Mutations in an antibody Fv against a bacterial HNH endonuclease

Target, HNH endonuclease: MARPYIPVEVERRVRSTAKNRCGYCLSPQHLVMARLEIDHIKPVSKGGSSEEINLWLACPLCNGYKSDKTTATDPDTGETVELFNPRTQVWSEHFYWTQDGLRIVGKTPTGRATVIALHLSNDPDALEVRSYWVLAGWHPPED

Starting Fv, numbered sequentially along each chain: VH: DVQLQESGPSLVKPSQTLSLTCSVTGDSSPRDYWSWIRKFPGNRLEYMGFVTYSGNTDYNPSLKSRISITRDTSKNQYYLDLNSVTTEDTATYYCANLQRGYWGQGTLVTVSA VL: DIVLTQSPATLSVTPGNSVSLSCRASQSVILFLHWYQQKSHESPRLLIKYAITRMSGIPSRFSGSGSGTDFTLSINSVETEDFGMYFCQQMLGDSVTFGGGTKLEIK

Structure prediction before any mutation:
Amino acid sequence: MARPYIPVEVERRVRSTAKNRCGYCLSPQHLVMARLEIDHIKPVSKGGSSEEINLWLACPLCNGYKSDKTTATDPDTGETVELFNPRTQVWSEHFYWTQDGLRIVGKTPTGRATVIALHLSNDPDALEVRSYWVLAGWHPPED
Amino acid sequence: DVQLQESGPSLVKPSQTLSLTCSVTGDSSPRDYWSWIRKFPGNRLEYMGFVTYSGNTDYNPSLKSRISITRDTSKNQYYLDLNSVTTEDTATYYCANLQRGYWGQGTLVTVSA
Amino acid sequence: DIVLTQSPATLSVTPGNSVSLSCRASQSVILFLHWYQQKSHESPRLLIKYAITRMSGIPSRFSGSGSGTDFTLSINSVETEDFGMYFCQQMLGDSVTFGGGTKLEIK
Repeated sequence: MARPYIPVEVERRVRSTAKNRCGYCLSPQHLVMARLEIDHIKPVSKGGSSEEINLWLACPLCNGYKSDKTTATDPDTGETVELFNPRTQVWSEHFYWTQDGLRIVGKTPTGRATVIALHLSNDPDALEVRSYWVLAGWHPPED
Repeated sequence: DVQLQESGPSLVKPSQTLSLTCSVTGDSSPRDYWSWIRKFPGNRLEYMGFVTYSGNTDYNPSLKSRISITRDTSKNQYYLDLNSVTTEDTATYYCANLQRGYWGQGTLVTVSA
Repeated sequence: DIVLTQSPATLSVTPGNSVSLSCRASQSVILFLHWYQQKSHESPRLLIKYAITRMSGIPSRFSGSGSGTDFTLSINSVETEDFGMYFCQQMLGDSVTFGGGTKLEIK
């Protein structure tokens, strides 16, 4: 099935709960030209449900890199860990922004693995966009 | 606005640990980065590293084997420890918030026998 | 490390004349370049952030220009209070380096 049905009221509630920000890179809808996507935290291809508890908001870039992954390797410990879960985990406990606001640094095994897996700090287009947001005074986000 | 003030000893012997305190008052935020910078004789400035309210740190690679930057959030104070100092560590030490452009007044630390 | 080369090392000027101070980066820092003034026995004072944005309270005779690797601080009609050291600083990522400084002195 290419795309499971998600009721409009569920989608609206997920976007609102996520504060219209990508759960991974925190990019806000009003600064992203593409519509942020409803993401299955556990992908449908791996048995994930379309229930609200398994849904969050992700920008197309993060969602594309995440693909159907649920785990990744922490480069510091070599362990395979679960990716950051934006519905149940607190972003600032796993990540922080570099001083210039361009890069996301993982500070836990999950945070480090997620940064690598989703290219949160090494996608050249994302870095460039963030640099203009910083210069405009719109980034990094308050948390 | 925030105010920063460095404090600590002005004289340290070689091989000892240089320990300084940055006291922060005013409208600080948990999102602020508190950096240490030193100015050598001859006006060369060197970034040493930062610590955040939540304890995230980053250190200049040239110092990372000897440096520790820590904090006490209840006192809003940020600490620099530099181990195994030599006379080449003689400098004026500043704490700063580089993003907002706030600097302390600086404290001269001399390393000599 | 990104090396910032400032020139000239010393610039002598008569008050009322205009000057330009140069900062060149060894690789692009985009616009993440800042200018400081430091007078004798004072802490550094941030003048210009992000190459061109003058800080609140800084006189309009100070202006910044440039991007990438070549940056300029201009002071139109230098005043006696402007004499002192000027530093550029880059902050790309957590990488922070400073230029060697330009001393602005009375001619």

Structures and outcomes alike come from a model's prediction and scoring of the interface, and none is confirmed by experiment.

Trial 1. VL G93L, in CDR-L3, reduces predicted binding, and the starting design stays. The backbone of VL Gly93 hydrogen-bonds to target Asp100, whereas the leucine variant cannot be placed on the target with confidence. Glycine allows backbone shapes that other residues resist, and this loop may need that freedom.

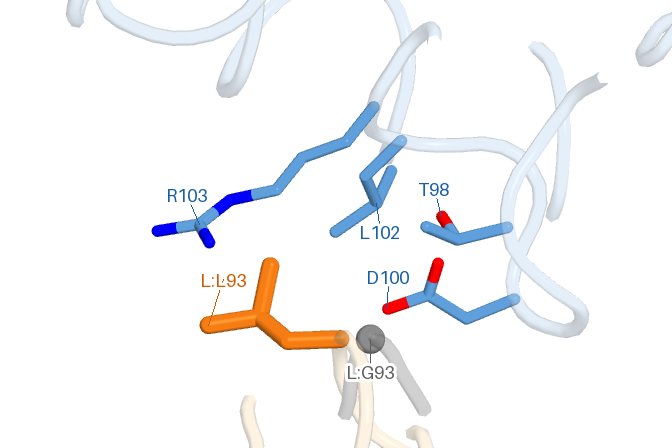
VL G93L near target Thr98, Asp100, Leu102 and Arg103, with the old side chain gray, the new one orange and target residues blue. In every panel, a dashed line is a polar contact in that particular model; the text follows the consensus of the predictions, so the two can differ.

Trial 2. VH R31L, in CDR-H1, is far inferior by the score and is dropped. VH Arg31 rests against target Glu142, but with leucine the model finds no reliable arrangement of the complex. The target ends in two acidic residues, Glu142 and Asp143, which probably suit a polar neighbor better than a hydrocarbon.

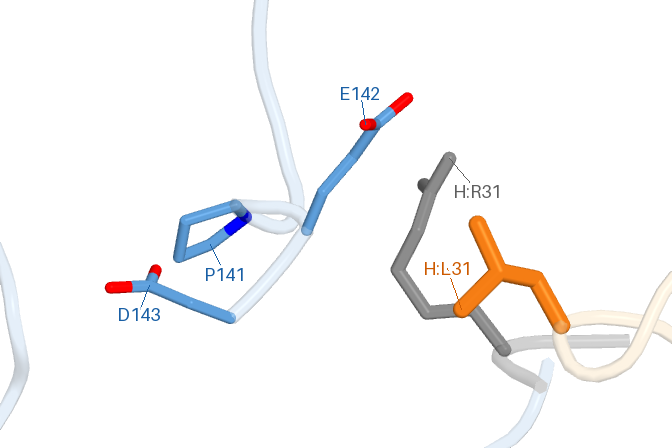
VH R31L beside target Pro141, Glu142 and Asp143.

Trial 3. With VL L31E, in CDR-L1, predicted binding is improved, and this becomes the best design so far. The glutamate lies against target Leu135, as the leucine does, while VH Gln99 loses its hydrogen bond to target Gln99. These contacts do not explain the gain.

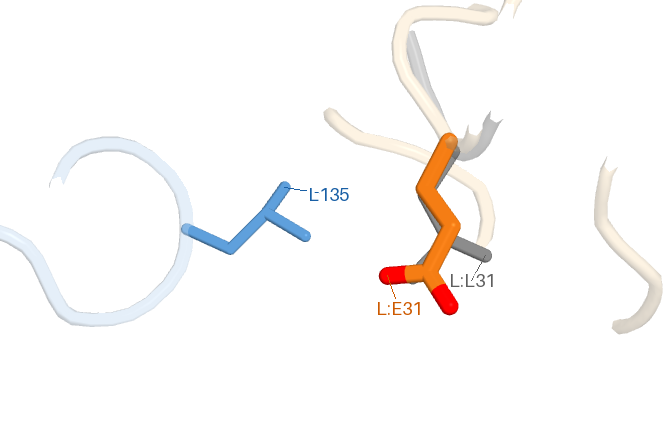
VL L31E next to target Leu135.

Trial 4. VH R31N, Y33F and N56D together are superior by the score, and all three are kept. VH Asn31 hydrogen-bonds to the backbone of target Glu142, replacing the arginine's packing. Lacking the tyrosine hydroxyl, VH Phe33 gives up a bond to the target Trp97 backbone, but packs on target Tyr96 as well as Gln99. In CDR-H2, VH Asp56 stays against target Tyr96 and turns a hydrogen bond with target Lys107 into a salt bridge.  VH Phe50 also gains contact with that tyrosine, and VH Ser54 bonds to the lysine. Charge pairing and aromatic packing plausibly help, though no single mutation can be credited.

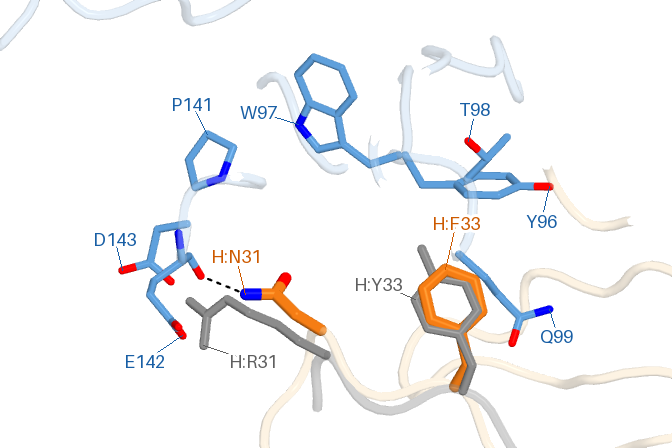
VH Y33F and R31N with target Tyr96 to Gln99 and Pro141 to Asp143.

Trial 5. Pairing VL L92M with D94S in CDR-L3 reduces predicted binding, so neither is retained. At VL position 92, leucine and methionine both merely graze target Asp100 and Leu102. VL Asp94 packs on target Thr98 and hydrogen-bonds to the target Gln99 backbone, while serine holds no stable contact. The serine may be too short, although its effect is not tested separately.

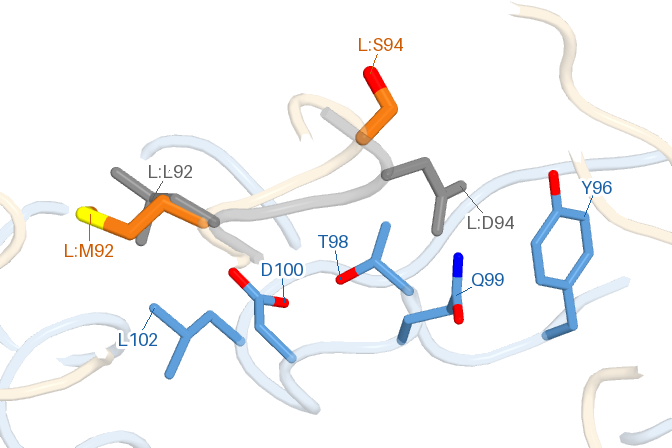
VL L92M and D94S near target Tyr96, Thr98, Gln99, Asp100 and Leu102.

Trial 6. VH F50S with VL I30L and E31W is inferior by the score to the trial 4 design, which stands. VH Ser50 trades the phenylalanine's packing on target Tyr96 and Gln99 for a hydrogen bond to that glutamine. VL position 30 stays marginal, shifting from target Leu102 to Ser131. VL Trp31 spreads over target Ser131, Tyr132 and Leu135 and bonds to the serine's backbone. Losing the VH ring may outweigh these additions, or the tryptophan may itself fit poorly.

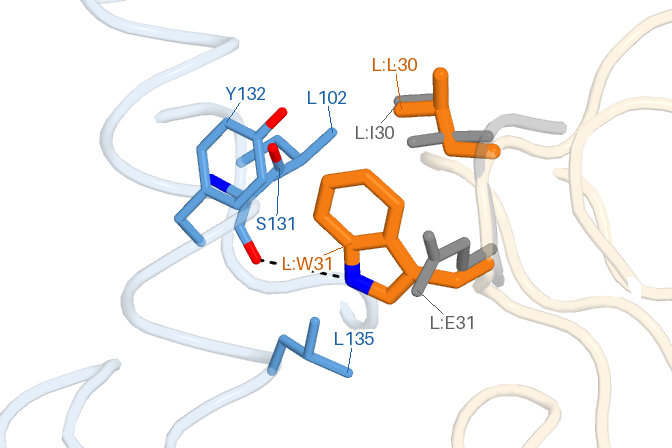
VL E31W and I30L with target Leu102, Ser131, Tyr132 and Leu135.

Trial 7. When VH D56H and Q99N are combined with VL G93N, predicted binding is reduced and the set is discarded. VH His56 still packs on target Tyr96 and Lys107 and adds a hydrogen bond to the tyrosine, but the salt bridge is gone. In CDR-H3, VH Asn99 bonds to the target Gln99 backbone, where the glutamine has only slight contact. VL Asn93 reaches target Thr98 and Arg103 and adds backbone bonds to target Gln99 and Asp100. The extra hydrogen bonds apparently cannot make up for losing the charge pair, the glycine, or both.

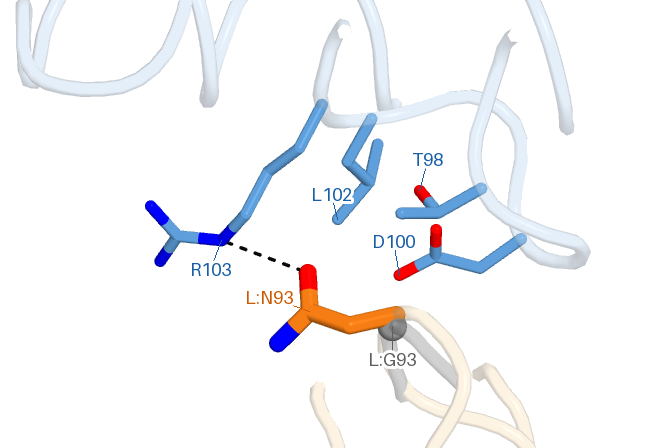
VL G93N among target Thr98, Asp100, Leu102 and Arg103.

Trial 8. VH N31R plus VL F32Y is inferior by the score and is set aside. The restored VH Arg31 swaps a bond to the target Glu142 backbone for one to Pro141, and forms a salt bridge with the glutamate. In CDR-L1, VL Tyr32 keeps the phenylalanine's packing on target Asp100, Ser131 and Val134, leaves Leu102, gains Leu135 and bonds to the Ser131 backbone. Both changes look reasonable, and the contacts give no clear cause for the decline.

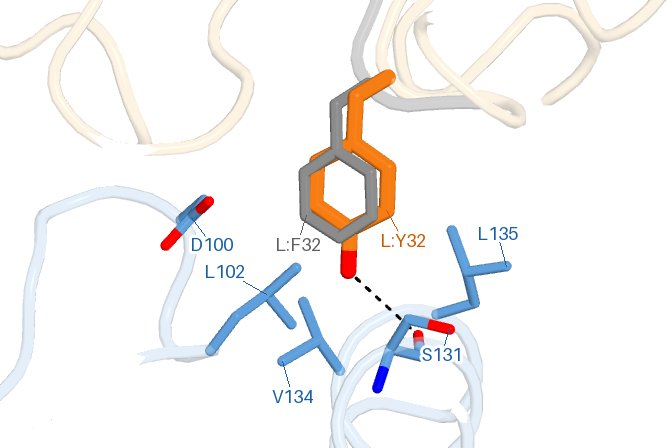
VL F32Y against target Asp100, Leu102, Ser131, Val134 and Leu135.

Trial 9. VH F33L and L98P, together with VL D94N, sharply reduce predicted binding, and the trial 4 design remains. No dependable complex emerges, so the new contacts cannot be read. The mutations remove the VH Phe33 ring from target Tyr96 and Gln99, put a backbone-restricting proline into CDR-H3 where leucine only brushes target Gln99, and neutralize VL Asp94 beside target Thr98. This trial cannot separate their effects.

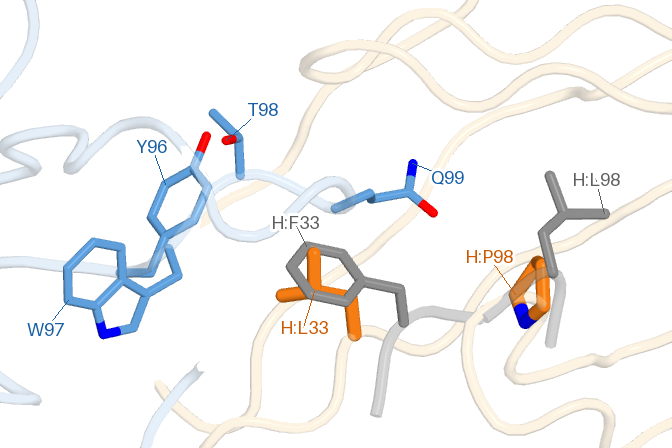
VH F33L and L98P near target Tyr96, Trp97, Thr98 and Gln99.

Trial 10. The combination of VH Q99T and VL F32H is inferior by the score and goes no further. VH Thr99 packs on target Gln99, which the glutamine hardly reaches. VL His32 keeps target Asp100 and Leu102 but loses Ser131 and Val134, and VH Ser54 loses its bond to target Lys107. A smaller, more polar ring probably covers the target helix less well than phenylalanine.

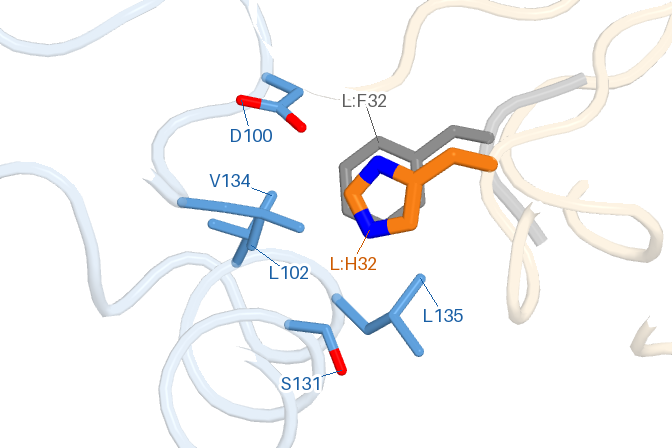
VL F32H with target Asp100, Leu102, Ser131, Val134 and Leu135.

Trial 11. VH S54R, in CDR-H2, leaves predicted binding essentially unchanged and is not adopted. The serine's hydrogen bond to target Lys107 gives way to arginine packing on target Ser92, which looks like an even exchange.

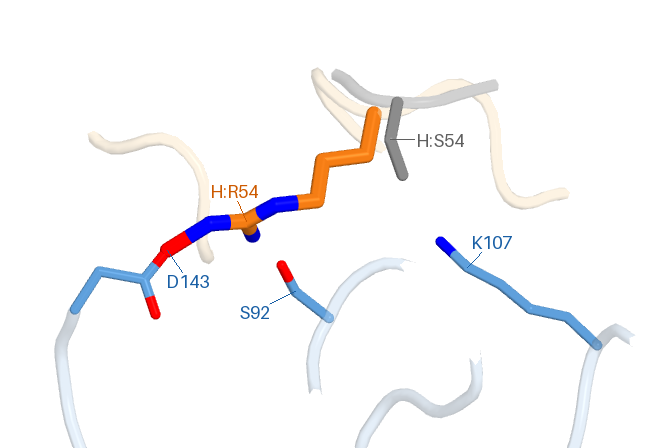
VH S54R near target Ser92, Lys107 and Asp143.

Trial 12. VH S35N together with S54R improves predicted binding, giving a new best design so far. In CDR-H1, VH Asn35 hydrogen-bonds to target Gln99, which the shorter serine scarcely touches. VH Arg54 again leaves target Lys107 for Ser92, and now also forms a salt bridge with target Asp143, while VH Phe33 gains contact with target Thr98. Since S54R alone makes little difference, the gain seems to need Asn35, either by itself or in concert with the arginine.

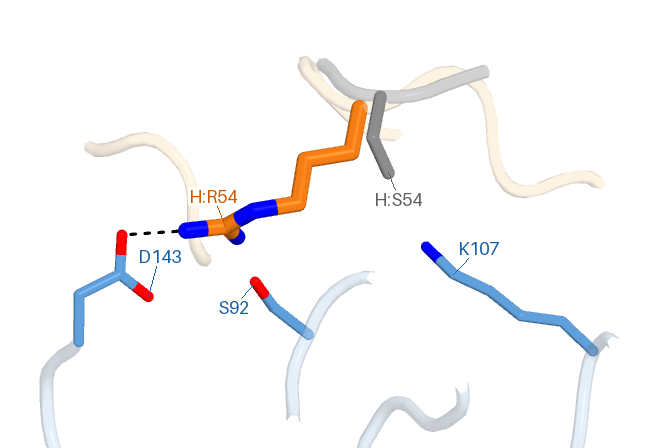
VH S54R with target Ser92, Lys107 and Asp143.

Trial 13. VH F50Y with VL F32S and G93L is inferior by the score, leaving the trial 12 design in place. VH Tyr50 keeps the packing on target Tyr96 and adds a hydrogen bond to it. VL Ser32, however, just skims target Asp100, whereas phenylalanine covers that residue along with Leu102, Ser131, Val134 and Leu135. VL Leu93 loses the backbone bond to target Asp100 and only grazes Arg103. The VL mutations are the likelier causes, especially as G93L is also unfavorable alone.

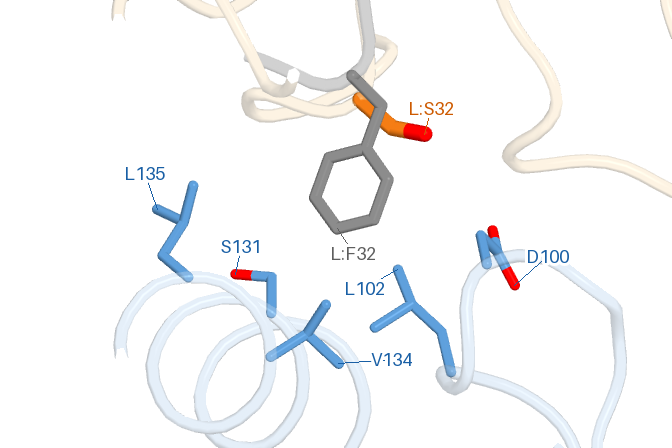
VL F32S facing target Asp100, Leu102, Ser131, Val134 and Leu135.

Trial 14. VL D94N on its own is superior by the score and is carried forward. The asparagine keeps the aspartate's packing on target Thr98 and its bond to the target Gln99 backbone, and adds a hydrogen bond to target Tyr96. VL Gly93 gains backbone-to-backbone bonds with target Gln99 and Asp100, and VH Gln99 bonds to the target Gln99 backbone. A neutral amide may let CDR-L3 settle more easily near the acidic Asp100. The result suggests that the VH mutations account for the loss in trial 9, though the background differs.

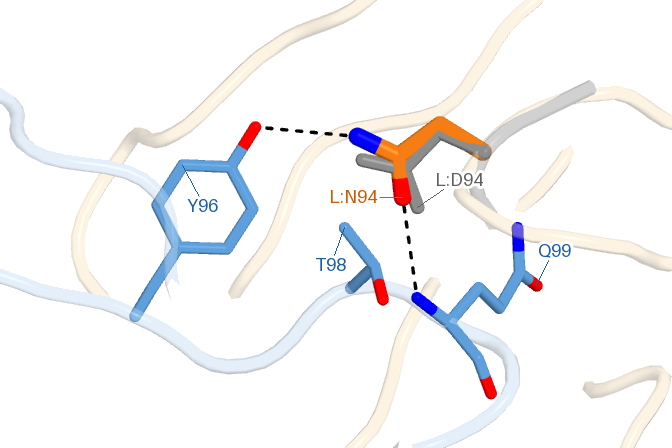
VL D94N beside target Tyr96, Thr98 and Gln99.

Trial 15. With VL V96T, in CDR-L3, predicted binding is about the same, so the valine stays. It has only a glancing contact with target Gln99, and the similarly shaped threonine has no lasting one. VL Asn94 gains a backbone bond to that glutamine without evident benefit. Position 96 seems to contribute little directly.

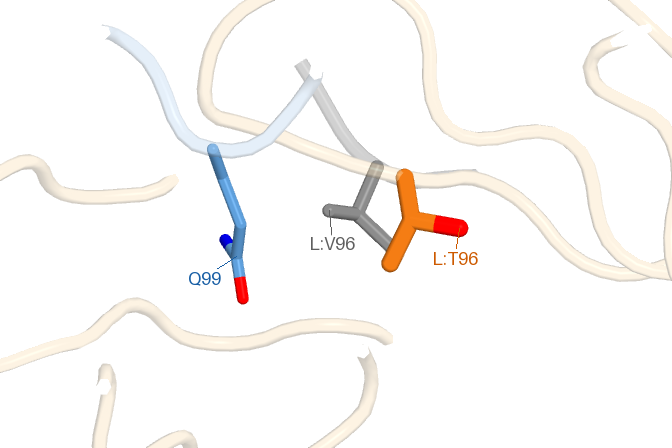
VL V96T near target Gln99.

Trial 16. VH F50L and VL G93K greatly reduce predicted binding, and both are rejected. VH Leu50 packs on target Gln99 in place of the ring's contact with target Tyr96. VL Lys93 keeps one backbone bond to target Asp100 but loses the glycine's backbone-to-backbone bonds, and sets a positive charge against target Arg103. VL Glu31 also leaves target Leu135. Charge repulsion, a disturbed loop and lost aromatic packing could all contribute.

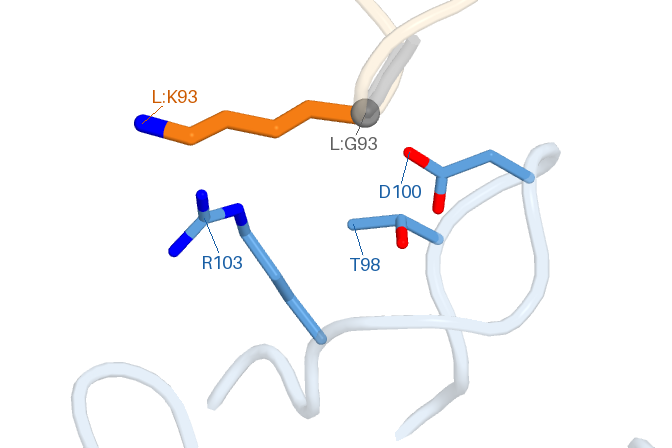
VL G93K with target Thr98, Asp100 and Arg103.

The best design overall is that of trial 14, carrying VH R31N, Y33F, S35N, S54R and N56D with VL L31E and D94N. It is far superior to the start by the score, and its interface is predicted with confidence.

Final Fv: VH: DVQLQESGPSLVKPSQTLSLTCSVTGDSSPNDFWNWIRKFPGNRLEYMGFVTYRGDTDYNPSLKSRISITRDTSKNQYYLDLNSVTTEDTATYYCANLQRGYWGQGTLVTVSA VL: DIVLTQSPATLSVTPGNSVSLSCRASQSVIEFLHWYQQKSHESPRLLIKYAITRMSGIPSRFSGSGSGTDFTLSINSVETEDFGMYFCQQMLGNSVTFGGGTKLEIK

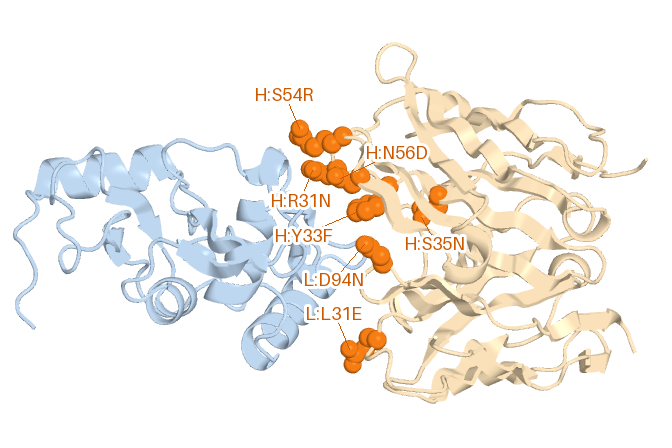
The whole final complex, with the target pale blue, the binder pale orange and side chains that differ from the start as orange spheres.

The predictions favor a binder centered on the target's strand and loop from Tyr96 to Asp100. Phenylalanines at VH 33 and 50 pack on target Tyr96, while VH Phe33 and VL Met91 pack on target Gln99. Neutral amides supply hydrogen bonds: VH Asn35 to that glutamine, VH Gln99 to its backbone, and VL Asn94 to its backbone and to target Tyr96. Glycine is preferred at VL 93, whose backbone pairs with the target loop.

On the target helix bearing Ser131, Val134 and Leu135, the predictions favor aromatic cover from VL Phe32 and Tyr50, with VL Glu31 alongside. Complementary charges complete the site, with VH Asp56 against target Lys107 and VH Arg54 against target Asp143, although both enter with other mutations. VH 31 appears to need a polar side chain, even though its asparagine is not among the confident final contacts.

The modelled results argue against leucine at VH 31 or VL 93. Less directly, since the evidence comes from combined mutations, they discourage other side chains at VL 93, especially a positive one near target Arg103, shrinking the rings at VH 33, VH 50 or VL 32, proline at VH 98 and serine at VL 94. Added hydrogen bonds alone are a poor guide, as several designs that gain them are predicted to bind less well.